# Reading a nanobody interface, one mutation at a time

The target is a bacterial leucyl/phenylalanyl-tRNA–protein transferase, and the binder is a nanobody, a single antibody domain. Both are numbered sequentially along the chains shown, not by an antibody scheme.

Target sequence: MVTERSAGARQCRLVPPEFLGNLLDQNPFPDPRQANSDGLLAYGGGLEPERLLAAYAQGVFPWYESSPILWYSPDPRAVLFPEELRINRSLAKSLRRHRYALTMDSDFRGVIEACAQTPRPGQSGTWINEAMIEAYCALHALGFAHSVEARLEGELVGGIYGLSLGAAFFGESMFSRRSDASKVALVALVERMRSWGFHVLDCQAHTPNTEAMGAVLWPREAFLELLAVALEAPTRCGTWELAEPPQNRRPGESHGGGADGE

Starting binder sequence: QVQLQESGGGLVQAGGSLRLSCAAAGRTSSIIAMGWFRQAPGKEREFVGTMFSKSGNTYYADSVKGRFIISRDNAKNTVYLQMNSLKPEDTAVYYCAAFVLDEGLGYRHTYWGQGTQVTVSS

Here is the predicted structure of the unmutated complex.
Amino acid sequence: MVTERSAGARQCRLVPPEFLGNLLDQNPFPDPRQANSDGLLAYGGGLEPERLLAAYAQGVFPWYESSPILWYSPDPRAVLFPEELRINRSLAKSLRRHRYALTMDSDFRGVIEACAQTPRPGQSGTWINEAMIEAYCALHALGFAHSVEARLEGELVGGIYGLSLGAAFFGESMFSRRSDASKVALVALVERMRSWGFHVLDCQAHTPNTEAMGAVLWPREAFLELLAVALEAPTRCGTWELAEPPQNRRPGESHGGGADGE
Amino acid sequence: QVQLQESGGGLVQAGGSLRLSCAAAGRTSSIIAMGWFRQAPGKEREFVGTMFSKSGNTYYADSVKGRFIISRDNAKNTVYLQMNSLKPEDTAVYYCAAFVLDEGLGYRHTYWGQGTQVTVSS
């Protein structure tokens, strides 16, 4: 049993965008413009990796509690541009303390399971059901889904996960059990995305947390055109790692001058 | 590496019209889209509309559809926002934005103008 990194860690490679053509031909969705006022576009089918990848490539994602699967493409779409990430003073202070050990792709299942267990208004997190967990773990094993883990004294206390296609990243969910742990993980993800030239982080739905971090509402059709441009880039497939820690990190003008409180 | 110069703001009566201009200079060949955002006092900056360079497609926020029209003059690297049937709630600072894909690194970068005030009196 070589470490999960060696055996399950596929050599990271850039997959040419042409791989999407076959997936799209074999997994069509209705035009996202036909989604109803709630964003519902289609129902049924399965969560096979090929169908999930084709869905995200067309701006479509599953969101449901129980069968049948419901497929959504909401209008407007919440998007975060890596260069527009907002780091307030409280968060900047949290980042400078380096309280959390950060990794990528070291415990994807742990992150998605923690997200599924995180309480939400009016829900217990049941929309991330067992079928969804298995489907996204399969995407992770294939190199298309990624996580960032935040640990304190070896314990997983925050994280974020999502999917990567071309120069787009689809942020699925995050959780936090300690002050700012999820936000620190998001910053690490976005910094890596920026270093790799990603165009956009798709947040799907608007939340106060993503808005506070710099997400902006775009009309769905404008988002779909941004996505089409991003998908012309190769997909960074495999196991992701954070860059080596910088010796002396500065907030720089490109990140803003936020501060941390907790 | 892209500089944006906005003009055309001002004071107008409700129901009136204004035309904003945004001239781009510098490395304009890497611009994939140009658009307009606005920020009212006490509110976050919000999307107004955008035009994609390659396709020419335009997209608008619901609050302005049918009233605002984006057009361009490619010879002058200039994008326009024609604002018709203006309402007091359209009062804001309007910012031009250029969305640039930095070819060498695949790096996205957004350049912003300085903003121009539009005030719609009732």

Every structure and every effect on binding described here comes from a prediction model, not from a laboratory test.

In the starting design, the binder's framework residues Phe37 and Phe47 rest against the target's Trp218. Its CDR2 lies along a target helix: Phe52 covers Glu225 and Leu226, while Ser55, Asn57 and Tyr59 hydrogen-bond to Glu225. Its CDR3 reaches the target loop around Phe81 and Glu83, and also His199. There Arg108 forms a salt bridge with Glu83, and Thr110 hydrogen-bonds to Glu83 through both backbone and side chain. Framework residue Glu44 pairs with the target's Arg86. This design is the first reference; each new design is compared with the best one so far.

1. In what direction, if any, would Y59K together with L105S move binding to the target? Downward, and by a large margin, in the prediction; the reference stays. Tyr59, in CDR2, lies over the target's Glu221, Ala222 and Glu225 and hydrogen-bonds to Glu225. Leu105, in CDR3, only grazes Trp196 and Gly197. With Lys59 and Ser105, the model finds no reliable placement for either residue. Lysine could suit the acidic neighbours by charge, but it lacks tyrosine's aromatic ring. Since the two mutations came together, the blame cannot be divided.

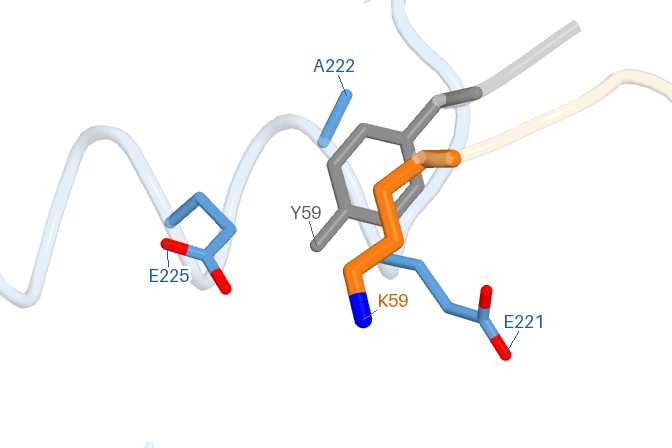
Close-up of Y59K near target residues Glu221, Ala222 and Glu225, with the old side chain gray, the new one orange and the target blue. In every panel, a dashed line is a polar contact in that particular model; the text follows the consensus of the predictions, so the two can differ.

2. Predict the outcome of S55Y plus R108Y on complex formation with the target. Complex formation is predicted to be strongly disfavoured, so the reference is kept. Ser55 in CDR2 hydrogen-bonds to the target's Glu225. Arg108 in CDR3 lies against Phe81 and His199, bridges to Glu83, and hydrogen-bonds to the backbone of His199. Neither new tyrosine is placed reliably. Tyrosine has no positive charge to offer Glu83, which may contribute, but the pair leaves each mutation's share unknown.

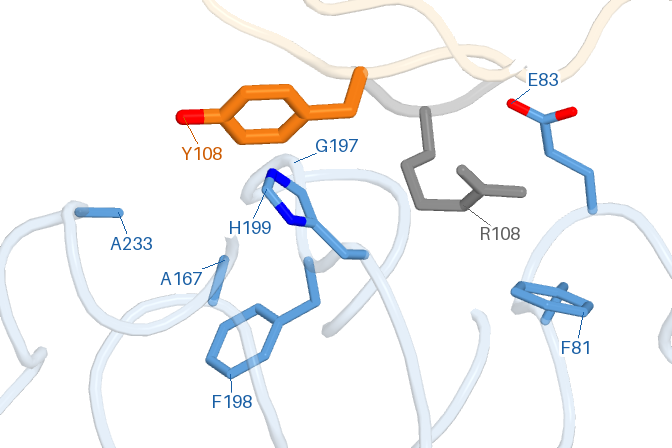
Close-up of R108Y, with target residues including Phe81, Glu83 and His199.

3. Does T110V strengthen the binding of the binder to the target? No, predicted binding stays about the same, and the reference does not change. Thr110, late in CDR3, loses its side-chain hydrogen bond to the target's Glu83. Val110 keeps the backbone one and gains contact with Phe81. The binder also shifts: Ile32 reaches Val229, while Arg108 gives up its contacts with Phe81 and His199. A plausible reading is that greasy contact gained roughly pays for polar contact lost.

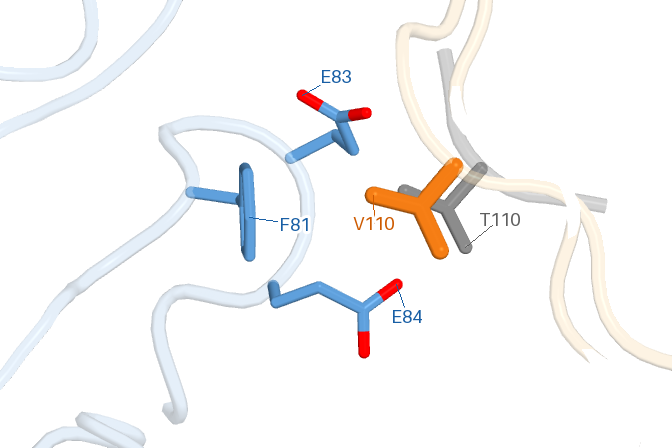
Close-up of T110V beside target residues Phe81, Glu83 and Glu84.

4. Might the variant carrying S55R and Y59F be expected to bind the target more poorly? Yes, poorer binding is predicted, and the reference remains. In CDR2, Arg55 replaces serine's hydrogen bond to the target's Glu225 with a salt bridge. Phe59 still covers Glu221, Ala222 and Glu225, but without tyrosine's hydroxyl it loses the hydrogen bond to Glu225. That loss is a reasonable suspect, though the paired mutations do not prove it.

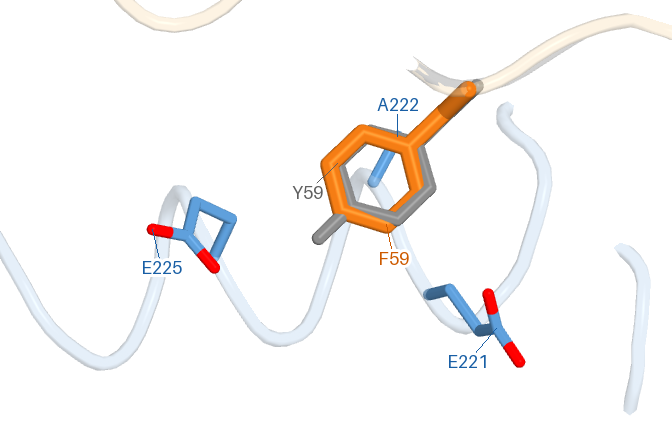
Close-up of Y59F over target residues Glu221, Ala222 and Glu225.

5. I would like to ask, if you don't mind, whether T110L is bad news for the binding of the binder. No, it's good news: binding is predicted to improve, and this design becomes the new reference. Like valine, Leu110 gives up the side-chain hydrogen bond to the target's Glu83 and keeps the backbone one. Its longer hydrophobic side chain, however, contacts Phe81, Glu83 and Glu84, which probably helps. Around it, Phe99 moves from Trp218 to His199 and Leu226, and Arg108 loses its salt bridge with Glu83.

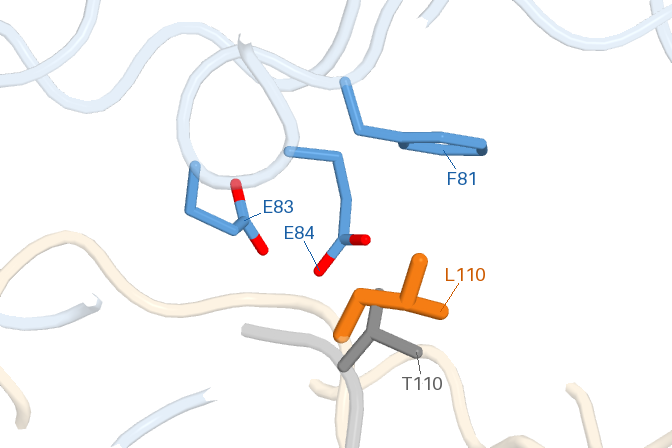
Close-up of T110L beside target residues Phe81, Glu83 and Glu84.

6. In what direction would F99L, made on this new reference, move binding to the target? Sharply downward, according to the prediction, so the mutation is not kept. Phe99, in CDR3, touches the target's Phe81, His199 and Leu226. Leu99 merely brushes Leu226. His109 gains a hydrogen bond to Glu83, but that does not rescue the design. The likely problem is that leucine, smaller and without a ring, leaves hydrophobic surface poorly covered.

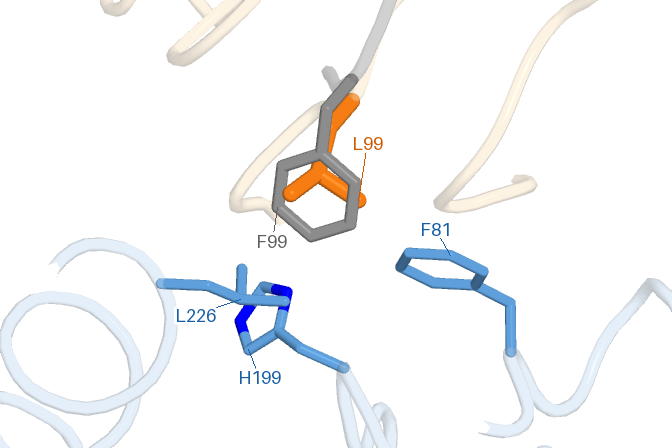
Close-up of F99L near target residues Phe81, His199 and Leu226.

7. Predict the outcome of the same F99L joined by A33F. Complex formation is predicted to be favoured over the reference, and the double mutant takes its place. Ala33, in CDR1, has no steady contact with the target. Phe33 reaches Phe81, Trp218 and Leu226, while Leu99 keeps His199. Because F99L alone fared so badly, adding A33F is what turns the result around here; A33F by itself is untested. A large hydrophobic side chain at 33 probably covers surface that Leu99 leaves open.

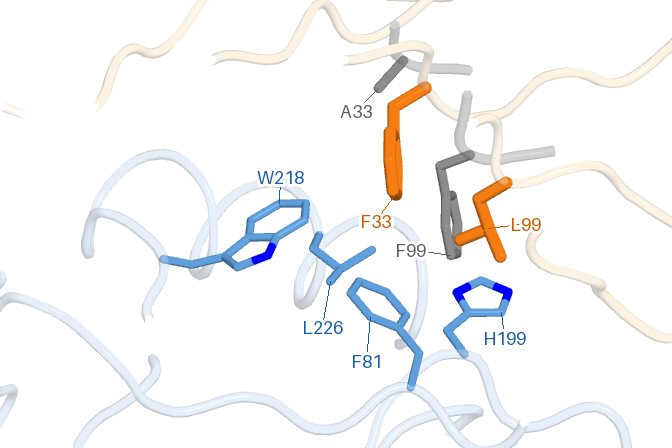
Close-up of F99L and A33F with target residues Phe81, His199, Trp218 and Leu226.

8. Does T50F strengthen the binding of the binder to the target? No, predicted binding gets much weaker, and the reference holds. Thr50, in CDR2, lies just within reach of the target's Trp218 and Ala222. Phe50 makes fuller contact with Trp218, yet the neighbouring Phe33 loses Leu226. The added bulk may be crowding a spot that is already well filled.

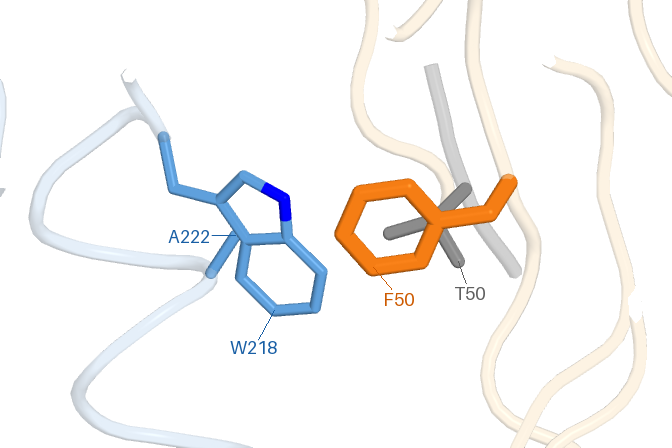
Close-up of T50F near target residues Trp218 and Ala222.

9. Might the R108A variant be expected to bind the target more poorly? No; it is predicted to bind better, and it becomes the reference. In CDR3, Arg108 now only rests against the target's His199, its salt bridge with Glu83 having gone earlier. Ala108 keeps the His199 contact, and His109 gains a hydrogen bond to Glu83. With no acidic partner left, arginine's charge was probably contributing little.

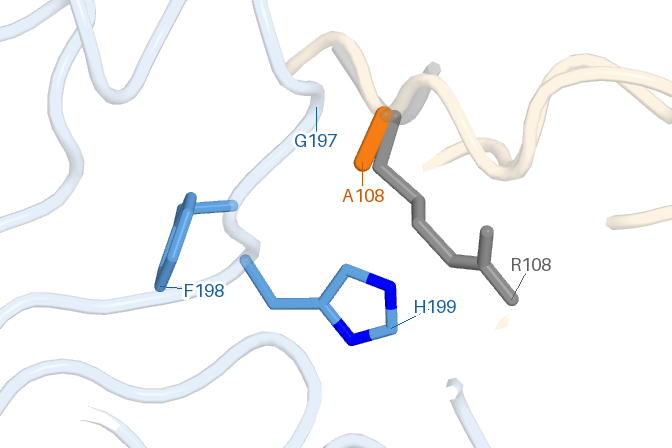
Close-up of R108A near target residues Gly197, Phe198 and His199.

10. Would S55W, if I may ask, be bad news for the binding of the binder? Neither good nor bad: predicted binding is about the same, and the reference stands. Ser55 gives up its hydrogen bond to the target's Glu225, and Trp55 scarcely meets that residue. Asn57 and Tyr59 also bond to Glu225 in the reference, which may soften the loss.

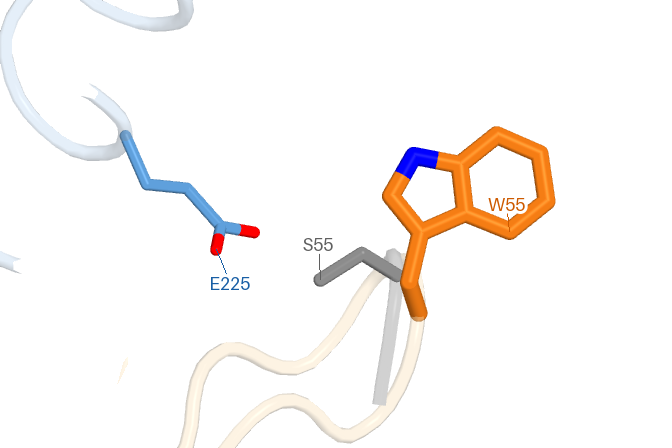
Close-up of S55W near target residue Glu225.

11. In what direction, if any, would H109R move binding to the target? No clear direction; the prediction stays put, as does the reference. In CDR3, His109 hydrogen-bonds to the target's Glu83, whereas Arg109 makes only slight contact with it. Arginine's positive charge near an acid may offset the lost bond.

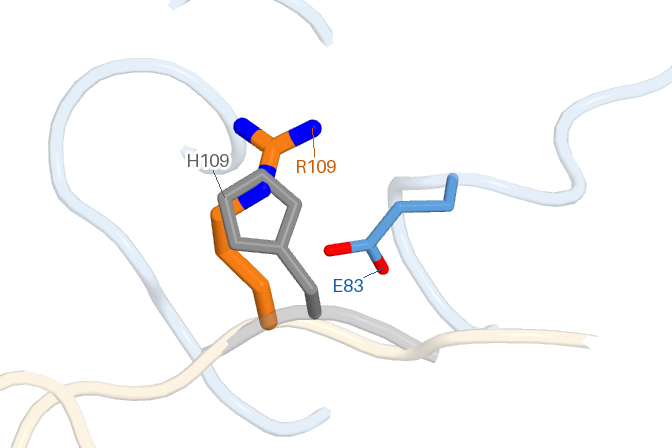
Close-up of H109R near target residue Glu83.

12. Predict the outcome of L99S on complex formation with the target. It is predicted to leave complex formation about unaffected, and the reference is retained. Leu99 has only light contact with the target's Phe81, His199 and Leu226, and Ser99 has none that is steady. There was little contact to lose, probably because Phe33 already covers Phe81 and Leu226.

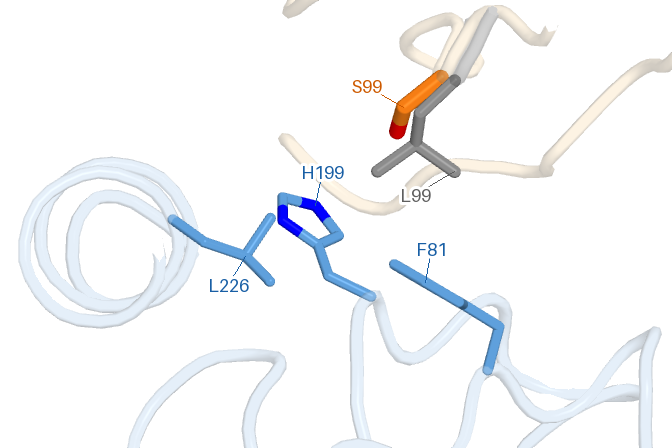
Close-up of L99S near target residues Phe81, His199 and Leu226.

13. Does Y59A strengthen the binding of the binder to the target? No, binding is predicted to weaken, and the reference is unchanged. Ala59 still meets the target's Glu221 and Ala222, but loses both contact and hydrogen bond with Glu225. Phe52 gains Ala222 and Asn57 gains contact with Glu225, without making up the difference. Here the mutation stands alone, so the cost belongs to losing tyrosine, likely its ring, its hydroxyl or both.

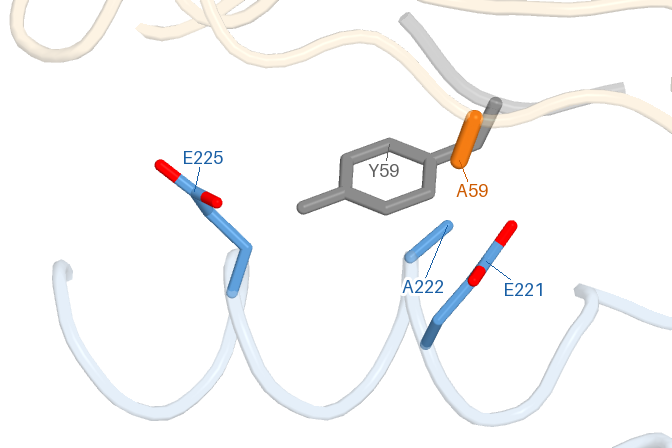
Close-up of Y59A near target residues Glu221, Ala222 and Glu225.

14. Might the F52Y variant be expected to bind the target more poorly? No; binding is predicted to be similar, and the reference carries on. In CDR2, Phe52 covers the target's Trp218, Glu225 and Leu226. Tyr52 keeps the last two, loses Trp218, and hydrogen-bonds to the backbone of Ala222 and Leu226. The polar gain and the hydrophobic loss may roughly balance.

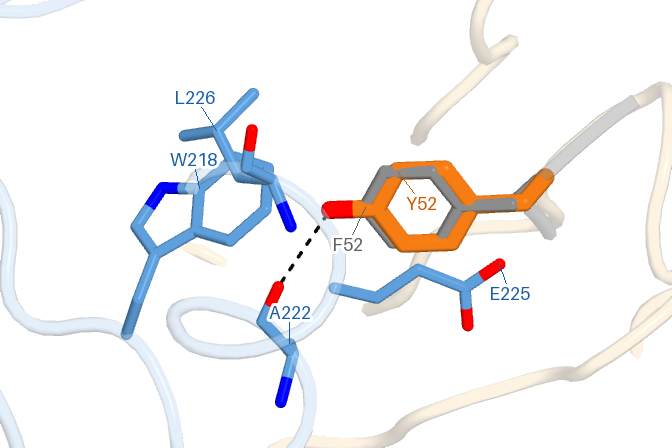
Close-up of F52Y near target residues Trp218, Ala222, Glu225 and Leu226.

15. Is A108Y, if you don't mind my asking, bad news for the binding of the binder? It is neither good nor bad in the prediction, and the reference keeps alanine. Tyr108 rests against the target's His199, just as Ala108 does. The larger aromatic side chain adds no new partner, which fits the flat result.

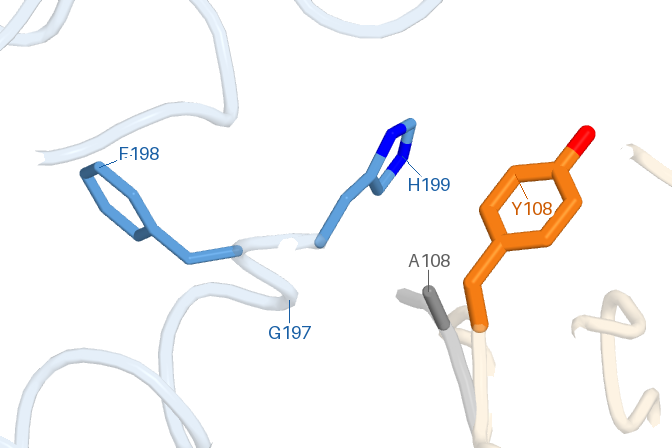
Close-up of A108Y near target residues Gly197, Phe198 and His199.

16. In what direction, if any, would F33L move binding to the target? None to speak of; predicted binding is about the same, and the reference is not replaced. Phe33 covers the target's Phe81, Trp218 and Leu226, while Leu33 touches only the last two, and lightly. The contacts alone would suggest a loss, so they do not explain this result.

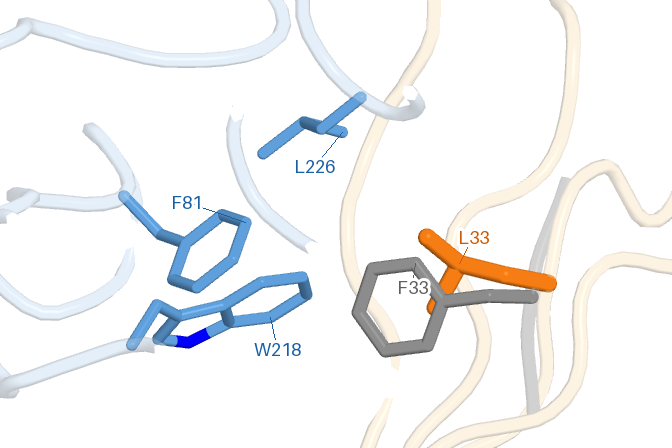
Close-up of F33L near target residues Phe81, Trp218 and Leu226.

The best design overall is therefore the one carrying A33F, F99L, R108A and T110L, predicted to bind far better than the start.

Final binder sequence: QVQLQESGGGLVQAGGSLRLSCAAAGRTSSIIFMGWFRQAPGKEREFVGTMFSKSGNTYYADSVKGRFIISRDNAKNTVYLQMNSLKPEDTAVYYCAALVLDEGLGYAHLYWGQGTQVTVSS

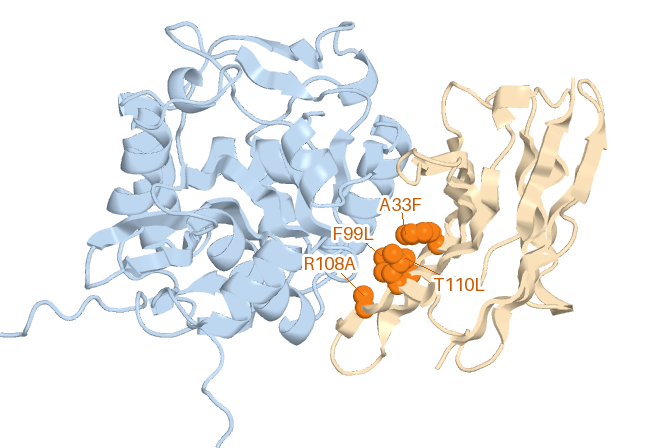
The whole final complex, with the target pale blue, the binder pale orange and the side chains that differ from the start shown as orange spheres.

What does this target want from a binder? The predictions favor hydrophobic cover over Phe81, Trp218 and Leu226, framed by polar contacts to the acidic residues nearby. At binder position 110, leucine does better than threonine, while valine only matches it. At 33, a large hydrophobic residue serves well: phenylalanine rescues Leu99, and leucine later does about as well. Once Phe33 is in place, position 99 tolerates even serine; without it, trading Phe99 for leucine is costly.

Tyr59 is worth keeping, for it both covers the helix and bonds to Glu225. Alanine there is worse on its own, and lysine and phenylalanine appear only in designs that also fare worse. Position 52 accepts phenylalanine or tyrosine. Position 55 tolerates tryptophan, but arginine and tyrosine there were tried only alongside other mutations, so their own effects remain open. Position 108 needs no charge once Leu110 is present, and position 109 accepts histidine or arginine.

Phe37, Phe47, Glu44, Asn57 and Trp112 also touch the target in the final model, but none was varied, so their importance is inferred from contacts alone. Above all, the predictions advise against a bulky ring at position 50, and against judging a mutation by its new contacts without asking what its neighbours lose.